# Reshaping a minibinder against a four helix bundle protein

A tyrosine stood out on this face of the target, a four helix bundle protein. It was the only aromatic residue at a largely helical site otherwise lined with polar, charged and aliphatic side chains. Facing it was a 65-residue minibinder. All structures here were modelled, and the verdict on whether a substitution strengthened binding, weakened it or left it alone came from calculation, not experiment.

Target sequence: MSNVYTRNRKKTPFDVLANAEKLQDLVTLYVMNERYVPKKWRFMIGQDLIKKIDELNDNIIAANSIYAMSEQDLASRKAYAQKAIANGYQLQRKLSRLIRCVPSATAASLEEITSLLSQEIDDLKGWKKNDKIRAR

Starting binder: DDDDELLYQQNLLEFVLLAKQDLKEAKKSGASSEIIEEIKSAMKKIAGRIKNPKIKKKAEEIMAQ

A model of the two together, with the target as the first chain:
Amino acid sequence: MSNVYTRNRKKTPFDVLANAEKLQDLVTLYVMNERYVPKKWRFMIGQDLIKKIDELNDNIIAANSIYAMSEQDLASRKAYAQKAIANGYQLQRKLSRLIRCVPSATAASLEEITSLLSQEIDDLKGWKKNDKIRAR
Amino acid sequence: DDDDELLYQQNLLEFVLLAKQDLKEAKKSGASSEIIEEIKSAMKKIAGRIKNPKIKKKAEEIMAQ
């Protein structure tokens, strides 16, 4: 029995990072699979997808590395979280382009990636919204 | 923020549309029932991510075509 709906509620920073790393692996493996992304597409389109998910991961790590003791620290954390959200939107657009341009790349074969990406975007928005100064 | 949320929901709708196009191509090419059901399942999962009521209604209309 799937509890995907319940699991998507109230994610921790650890969950967000773990899901981003899973997404990074899935995108990399997809791009490297010749059945879906032939070598002629990998150089321009495939590398671009990997770069974008790497940027998303980097921005999550940057946000998580800042201990929010002040309003300036909190604003910095939220800015990195927002950059990660933007990376998510950009990755969605790039995945659509992959499907439109590469005949063997299909929405069905990318469903796990597009669903996890959507979940990650939702989790990042919640993380940014609920982020607070740690000190009392 | 509102514009970003609408873009996000429209990106999901585009995945639904692309999945529907996959389904049409698979049926045209005589794909197996297993492949057809895989595409339908993927389309439904993507559509299930849509929260905006108007965009969700459009996704449901696409899936019903």

The binder's first helix made most of the contacts. Its Y8 lay against the target's tyrosine, Y89, while its N11, F15 and L18 continued along the same target helix. From the second helix, A42, K45 and R49 met the target between A108 and D122. Each variant below was made from, and compared with, the best binder so far, called the reference.

## 1. R to K at position 49

Changing R to K at position 49, in the second helix, was predicted to be harmful. The arginine had formed a salt bridge with the target's D122 and hydrogen bonded to the backbone and side chain of S118. Lysine still touched S118 and found a hydrogen bond to Q119, but lost the original polar links. A positive charge alone apparently could not stand in for arginine's broad, flat tip.

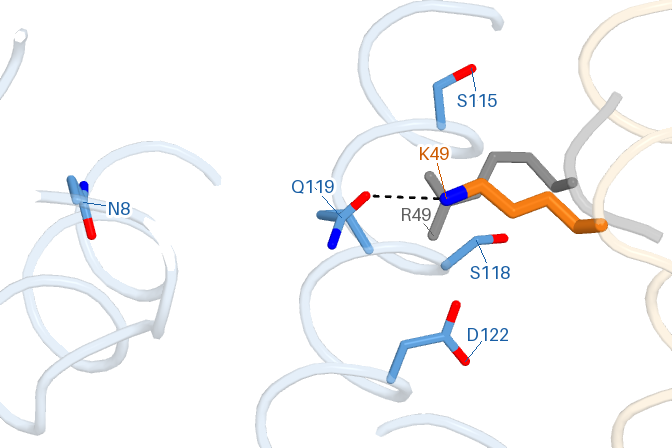
R to K at position 49, with the old side chain in gray, the new one in orange, and target residues including S118, Q119 and D122 in blue. The close-ups each come from a single predicted structure, whose polar contacts are dashed; the text follows the consensus of the predictions, so the two can differ.

## 2. R to Q at position 49

Predicted affinity also decreased with R to Q at position 49. Glutamine kept a hydrogen bond to the side chain of the target's S118, but the shorter, neutral residue gave up the bond to its backbone, the packing against Q119 and the D122 salt bridge. The starting design remained the reference.

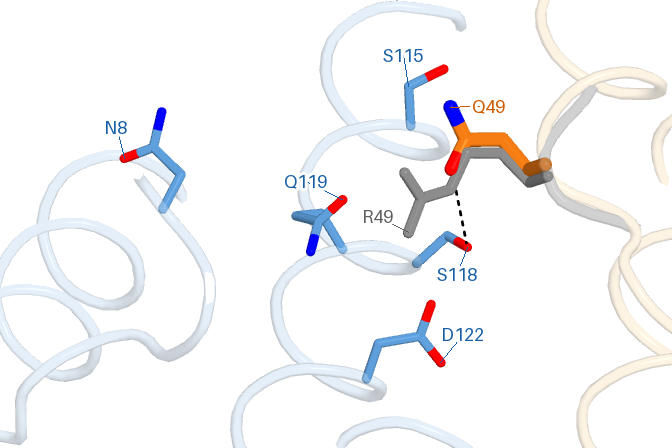
R to Q at position 49, beside the target's S115, S118, Q119 and D122.

## 3. F to L at position 15

The calculation strongly disfavored F to L at position 15. From the middle of the first helix, the phenylalanine had nestled among the target's Q92, L95, S96 and T114, spanning two helices. With leucine, the binder could not be placed reliably on the target. Leucine is hydrophobic too, but it may have been too small or the wrong shape for that space.

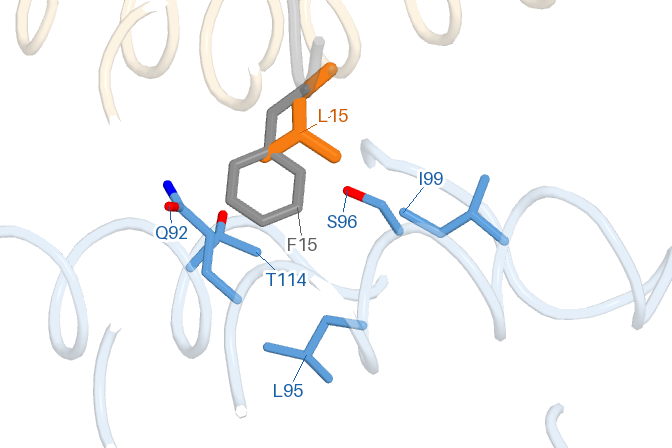
F to L at position 15, among the target's Q92, L95, S96, I99 and T114.

## 4. F to L at position 15 and A to R at position 42

Pairing F to L at position 15 with A to R at position 42 was predicted to be very harmful. The binder's A42 had rested against the target's A108 and E111. An arginine there might in principle pair with that glutamate, but no dependable binding arrangement emerged. It did not make up for the missing phenylalanine, and its own effect remained unknown.

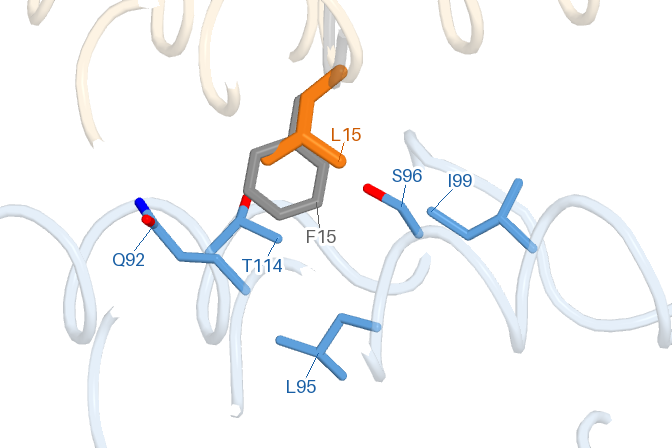
F to L at position 15, with the variant superimposed on the earlier design's pose, near the target's Q92, L95, S96 and T114.

## 5. R to F at position 49

With R to F at position 49, predicted affinity increased, and this variant became the reference. The ring lay across the target's S115, S118 and Q119, giving up arginine's hydrogen bonds and salt bridge. Elsewhere, binder L7 met target Y89 and binder K45 paired with target E111, while binder Y8 lost part of its contact with target S118.

Both arginine and phenylalanine outperformed lysine and glutamine here. One reading is that this patch suited a large, flat group, and that a ring supplied one without the cost of stripping water from a charge.

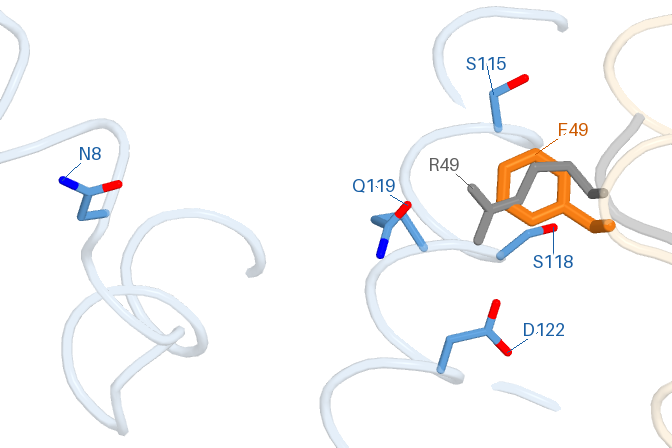
R to F at position 49, with the target's S115, S118, Q119 and D122.

## 6. D to I at position 22 and A to L at position 42

Predicted affinity fell sharply when D to I at position 22 was combined with A to L at position 42. The aspartate had touched the target's loop residue T106 and hydrogen bonded to the backbone of A107, which an isoleucine side chain cannot do. Leucine, meanwhile, may have crowded the target's A108 and E111. The modelled complex was too uncertain to show new contacts, and neither substitution could be blamed individually.

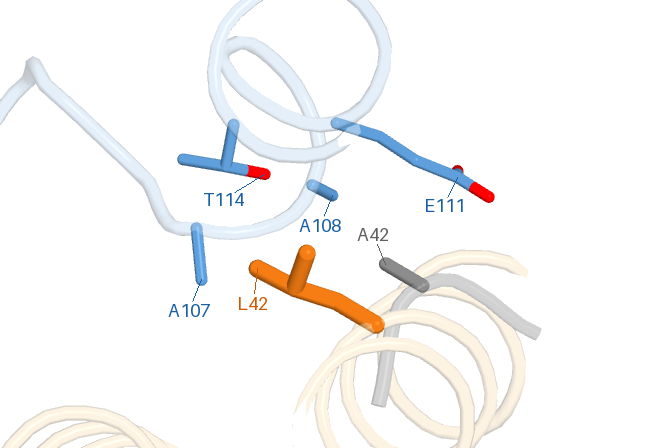
A to L at position 42, near the target's A107, A108, E111 and T114.

## 7. A to Y at position 19

A to Y at position 19, in the first helix, was predicted to be helpful and joined F49 in the reference. Alanine had only grazed the target's A107. Tyrosine reached far enough to pack against A107 and E111 and to hydrogen bond with the A107 backbone, probably filling space that had gone unused.

The first helix gained further contacts through the binder's L7, N11 and D22, while the second lost some packing at A42, K45 and F49.

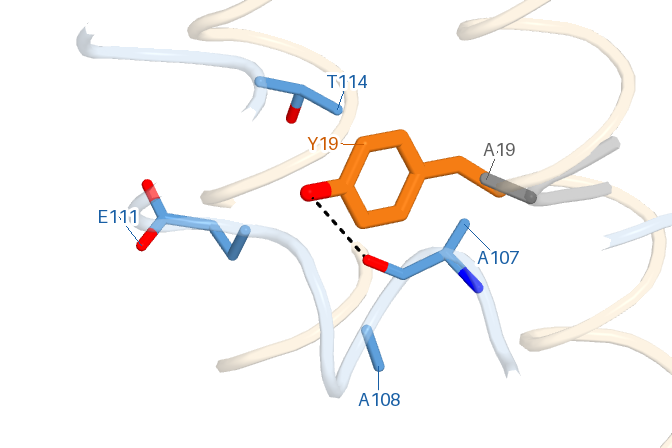
A to Y at position 19, facing the target's A107, A108, E111 and T114.

## 8. D to N at position 4

Near the start of the first helix, D to N at position 4 was predicted to be harmless but offered no gain, so it was not kept. These similarly shaped side chains both leaned on the target's Y89, suggesting that the contact did not depend on a negative charge.

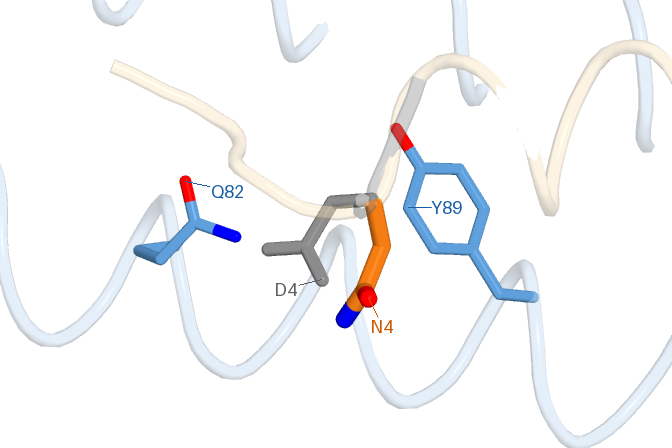
D to N at position 4, with the target's Q82 and Y89.

## 9. K to R at position 45

K to R at position 45 left predicted affinity about the same, and the reference kept its lysine. Arginine preserved the salt bridge to the target's E111 but lost the hydrogen bond and packing with S115. Those serine contacts seemed to contribute little.

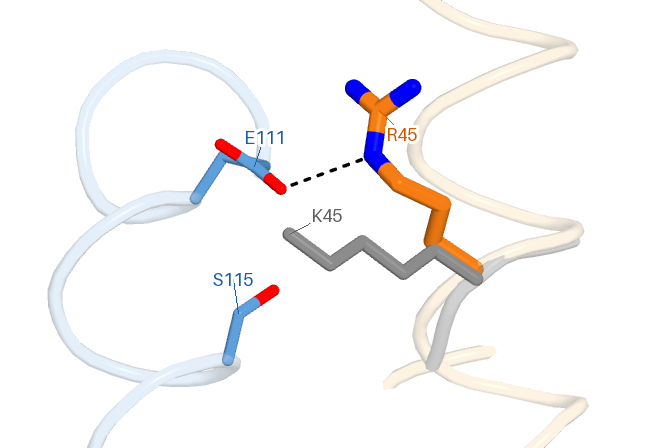
K to R at position 45, beside the target's E111 and S115.

## 10. L to V at position 12 and L to Y at position 18

The calculation disfavored L to V at position 12 together with L to Y at position 18. Either residue at position 12 only brushed the target's Q92 and S118. The new tyrosine kept leucine's contacts with the target's S96 and I99 and extended to R100.

Other first-helix contacts shifted: binder D4 and E14 gained hydrogen bonds, L7 and E14 lost packing, and N11 lost its bond to the backbone of target Y89. That rearrangement may have been costly, but the contacts did not reveal which substitution was responsible. Both were dropped.

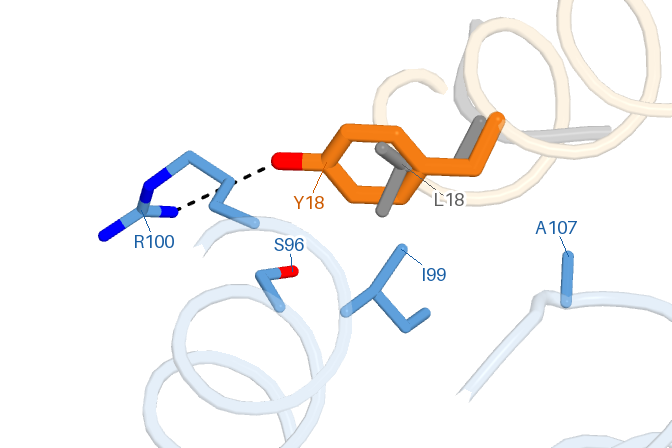
L to Y at position 18, near the target's S96, I99, R100 and A107.

## 11. Q to R at position 21 and I to M at position 46

The calculation favored Q to R at position 21 together with I to M at position 46, and both entered the reference. Glutamine had made no lasting contact with the target, whereas the longer arginine hydrogen bonded to the backbone of I99. In the second helix, methionine sat against the target's T114 as isoleucine had.

The gain came although binder Y19 lost its bond to target A107 and binder K45 its packing against target S115. Either the new backbone bond or a better fit of the flexible methionine could have contributed, and neither was tested alone.

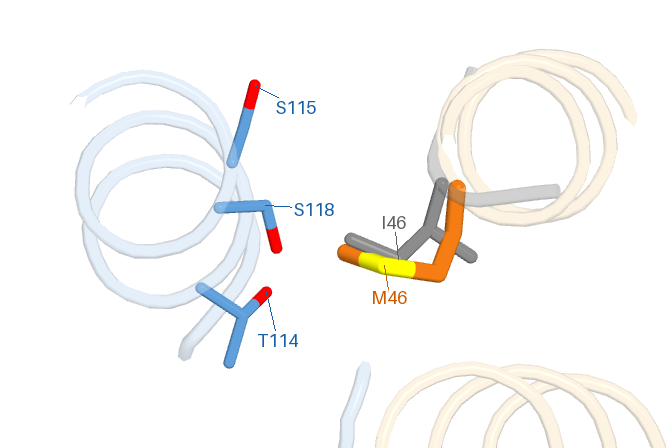
I to M at position 46, with the target's T114, S115 and S118.

## 12. L to H at position 18

Predicted affinity held steady with L to H at position 18, which was not adopted. Histidine retained the packing against the target's S96 and I99 and added a hydrogen bond to S96. Losses elsewhere may have offset this, as binder L7 left target Y89 and binder R21 released the I99 backbone.

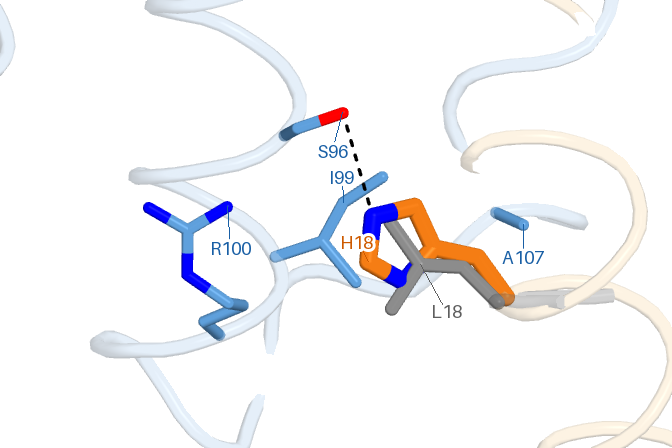
L to H at position 18, beside the target's S96, I99 and R100.

## 13. N to T at position 11

N to T at position 11 was predicted to be harmful. Asparagine had hydrogen bonded to the target's Q92, R93 and Y89 backbone. Threonine packed against Q92 and R93 but bonded only to R93, and neighboring binder residues both gained and lost contacts. Its short, branched side chain probably could not reproduce the amide's network, and N11 stayed.

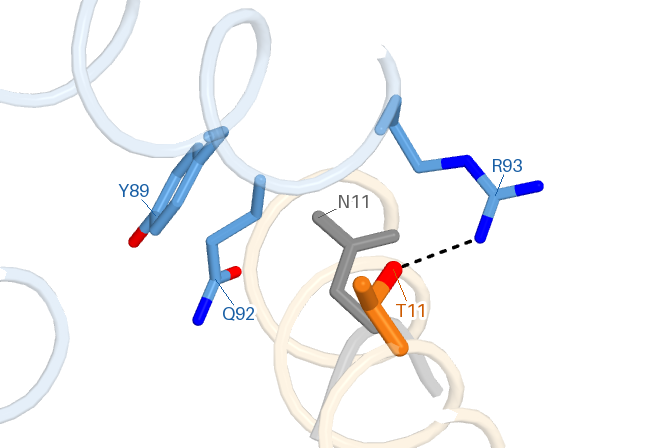
N to T at position 11, among the target's Y89, Q92 and R93.

## 14. K to R at position 45, revisited

On the reference that now carried R21 and M46, K to R at position 45 was again predicted to be harmless. The salt bridge to the target's E111 survived and the hydrogen bond to S115 did not. Extra packing by the binder's R21, A42 and F49 brought no clear benefit, and the reference was unchanged.

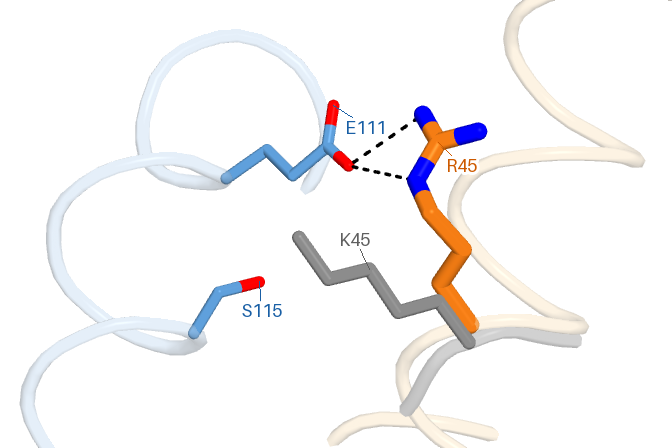
K to R at position 45, shown with the target's E111 and S115.

## 15. L to H at position 18 and K to R at position 45

Combining L to H at position 18 with K to R at position 45 was neither favored nor disfavored by the calculation. Histidine again hydrogen bonded to the target's S96, and arginine again paired with E111. Substitutions that had been neutral separately remained so together, and neither was carried forward.

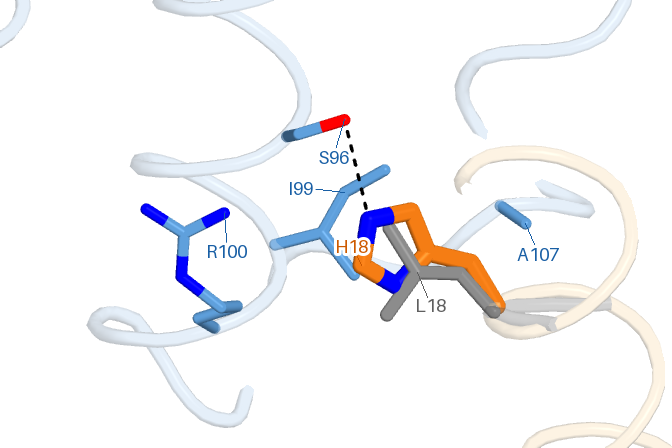
L to H at position 18, shown with the target's S96, I99, R100 and A107.

## 16. E to K at position 14

Predicted affinity decreased with E to K at position 14. Glutamate had rested on the target's S96 and formed a salt bridge with R100. Lysine lost these contacts and put a positive charge near the target's R93, which also lost its hydrogen bond to binder N11. Trading attraction for repulsion beside these arginines was the likely cause.

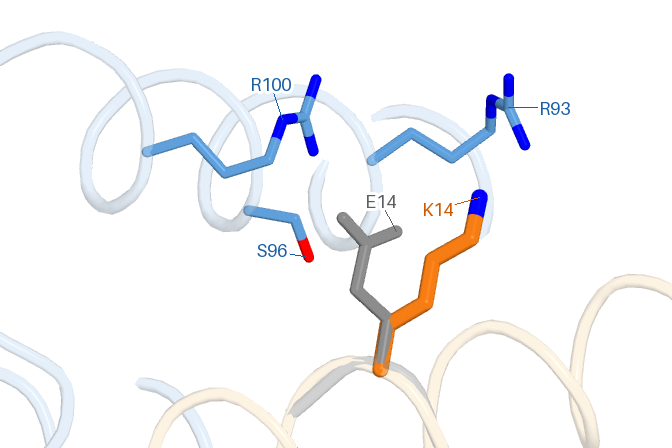
E to K at position 14, near the target's R93, S96 and R100.

## The final design and what this target wants

The best design was variant 11, which the calculation favored over the start by a large margin, with a confidently modelled interface. It carried A to Y at position 19, Q to R at position 21, I to M at position 46 and R to F at position 49.

Final binder: DDDDELLYQQNLLEFVLLYKRDLKEAKKSGASSEIIEEIKSAMKKMAGFIKNPKIKKKAEEIMAQ

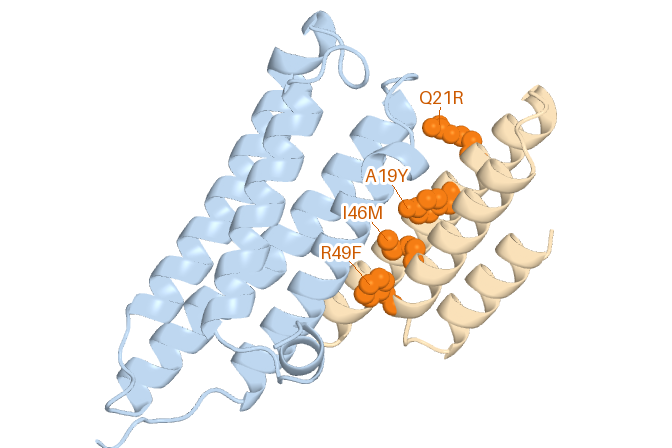
The whole final complex, with the target in pale blue, the binder in pale orange and the side chains that differ from the start as orange spheres.

The predictions favored aromatic rings on the binder: F15 between the target's L95 and T114, Y19 against A107 and E111, and F49 over S118 and Q119. The binder's Y8 also made broad contact around target Y89, though it was never varied. Among polar residues, they favored an amide at position 11 for the target's Q92 and R93, and an acid at position 14 for R100. The binder's R21 and M46 were favored as a pair.

There was latitude for D or N at position 4, L or H at position 18, and K or R at position 45. The predictions argued against T at position 11, K at position 14, K or Q at position 49, and the binder pair V12 and Y18. They argued most strongly against shrinking F15 to leucine, and against replacing the binder's D22 and A42 together with bulky aliphatic residues.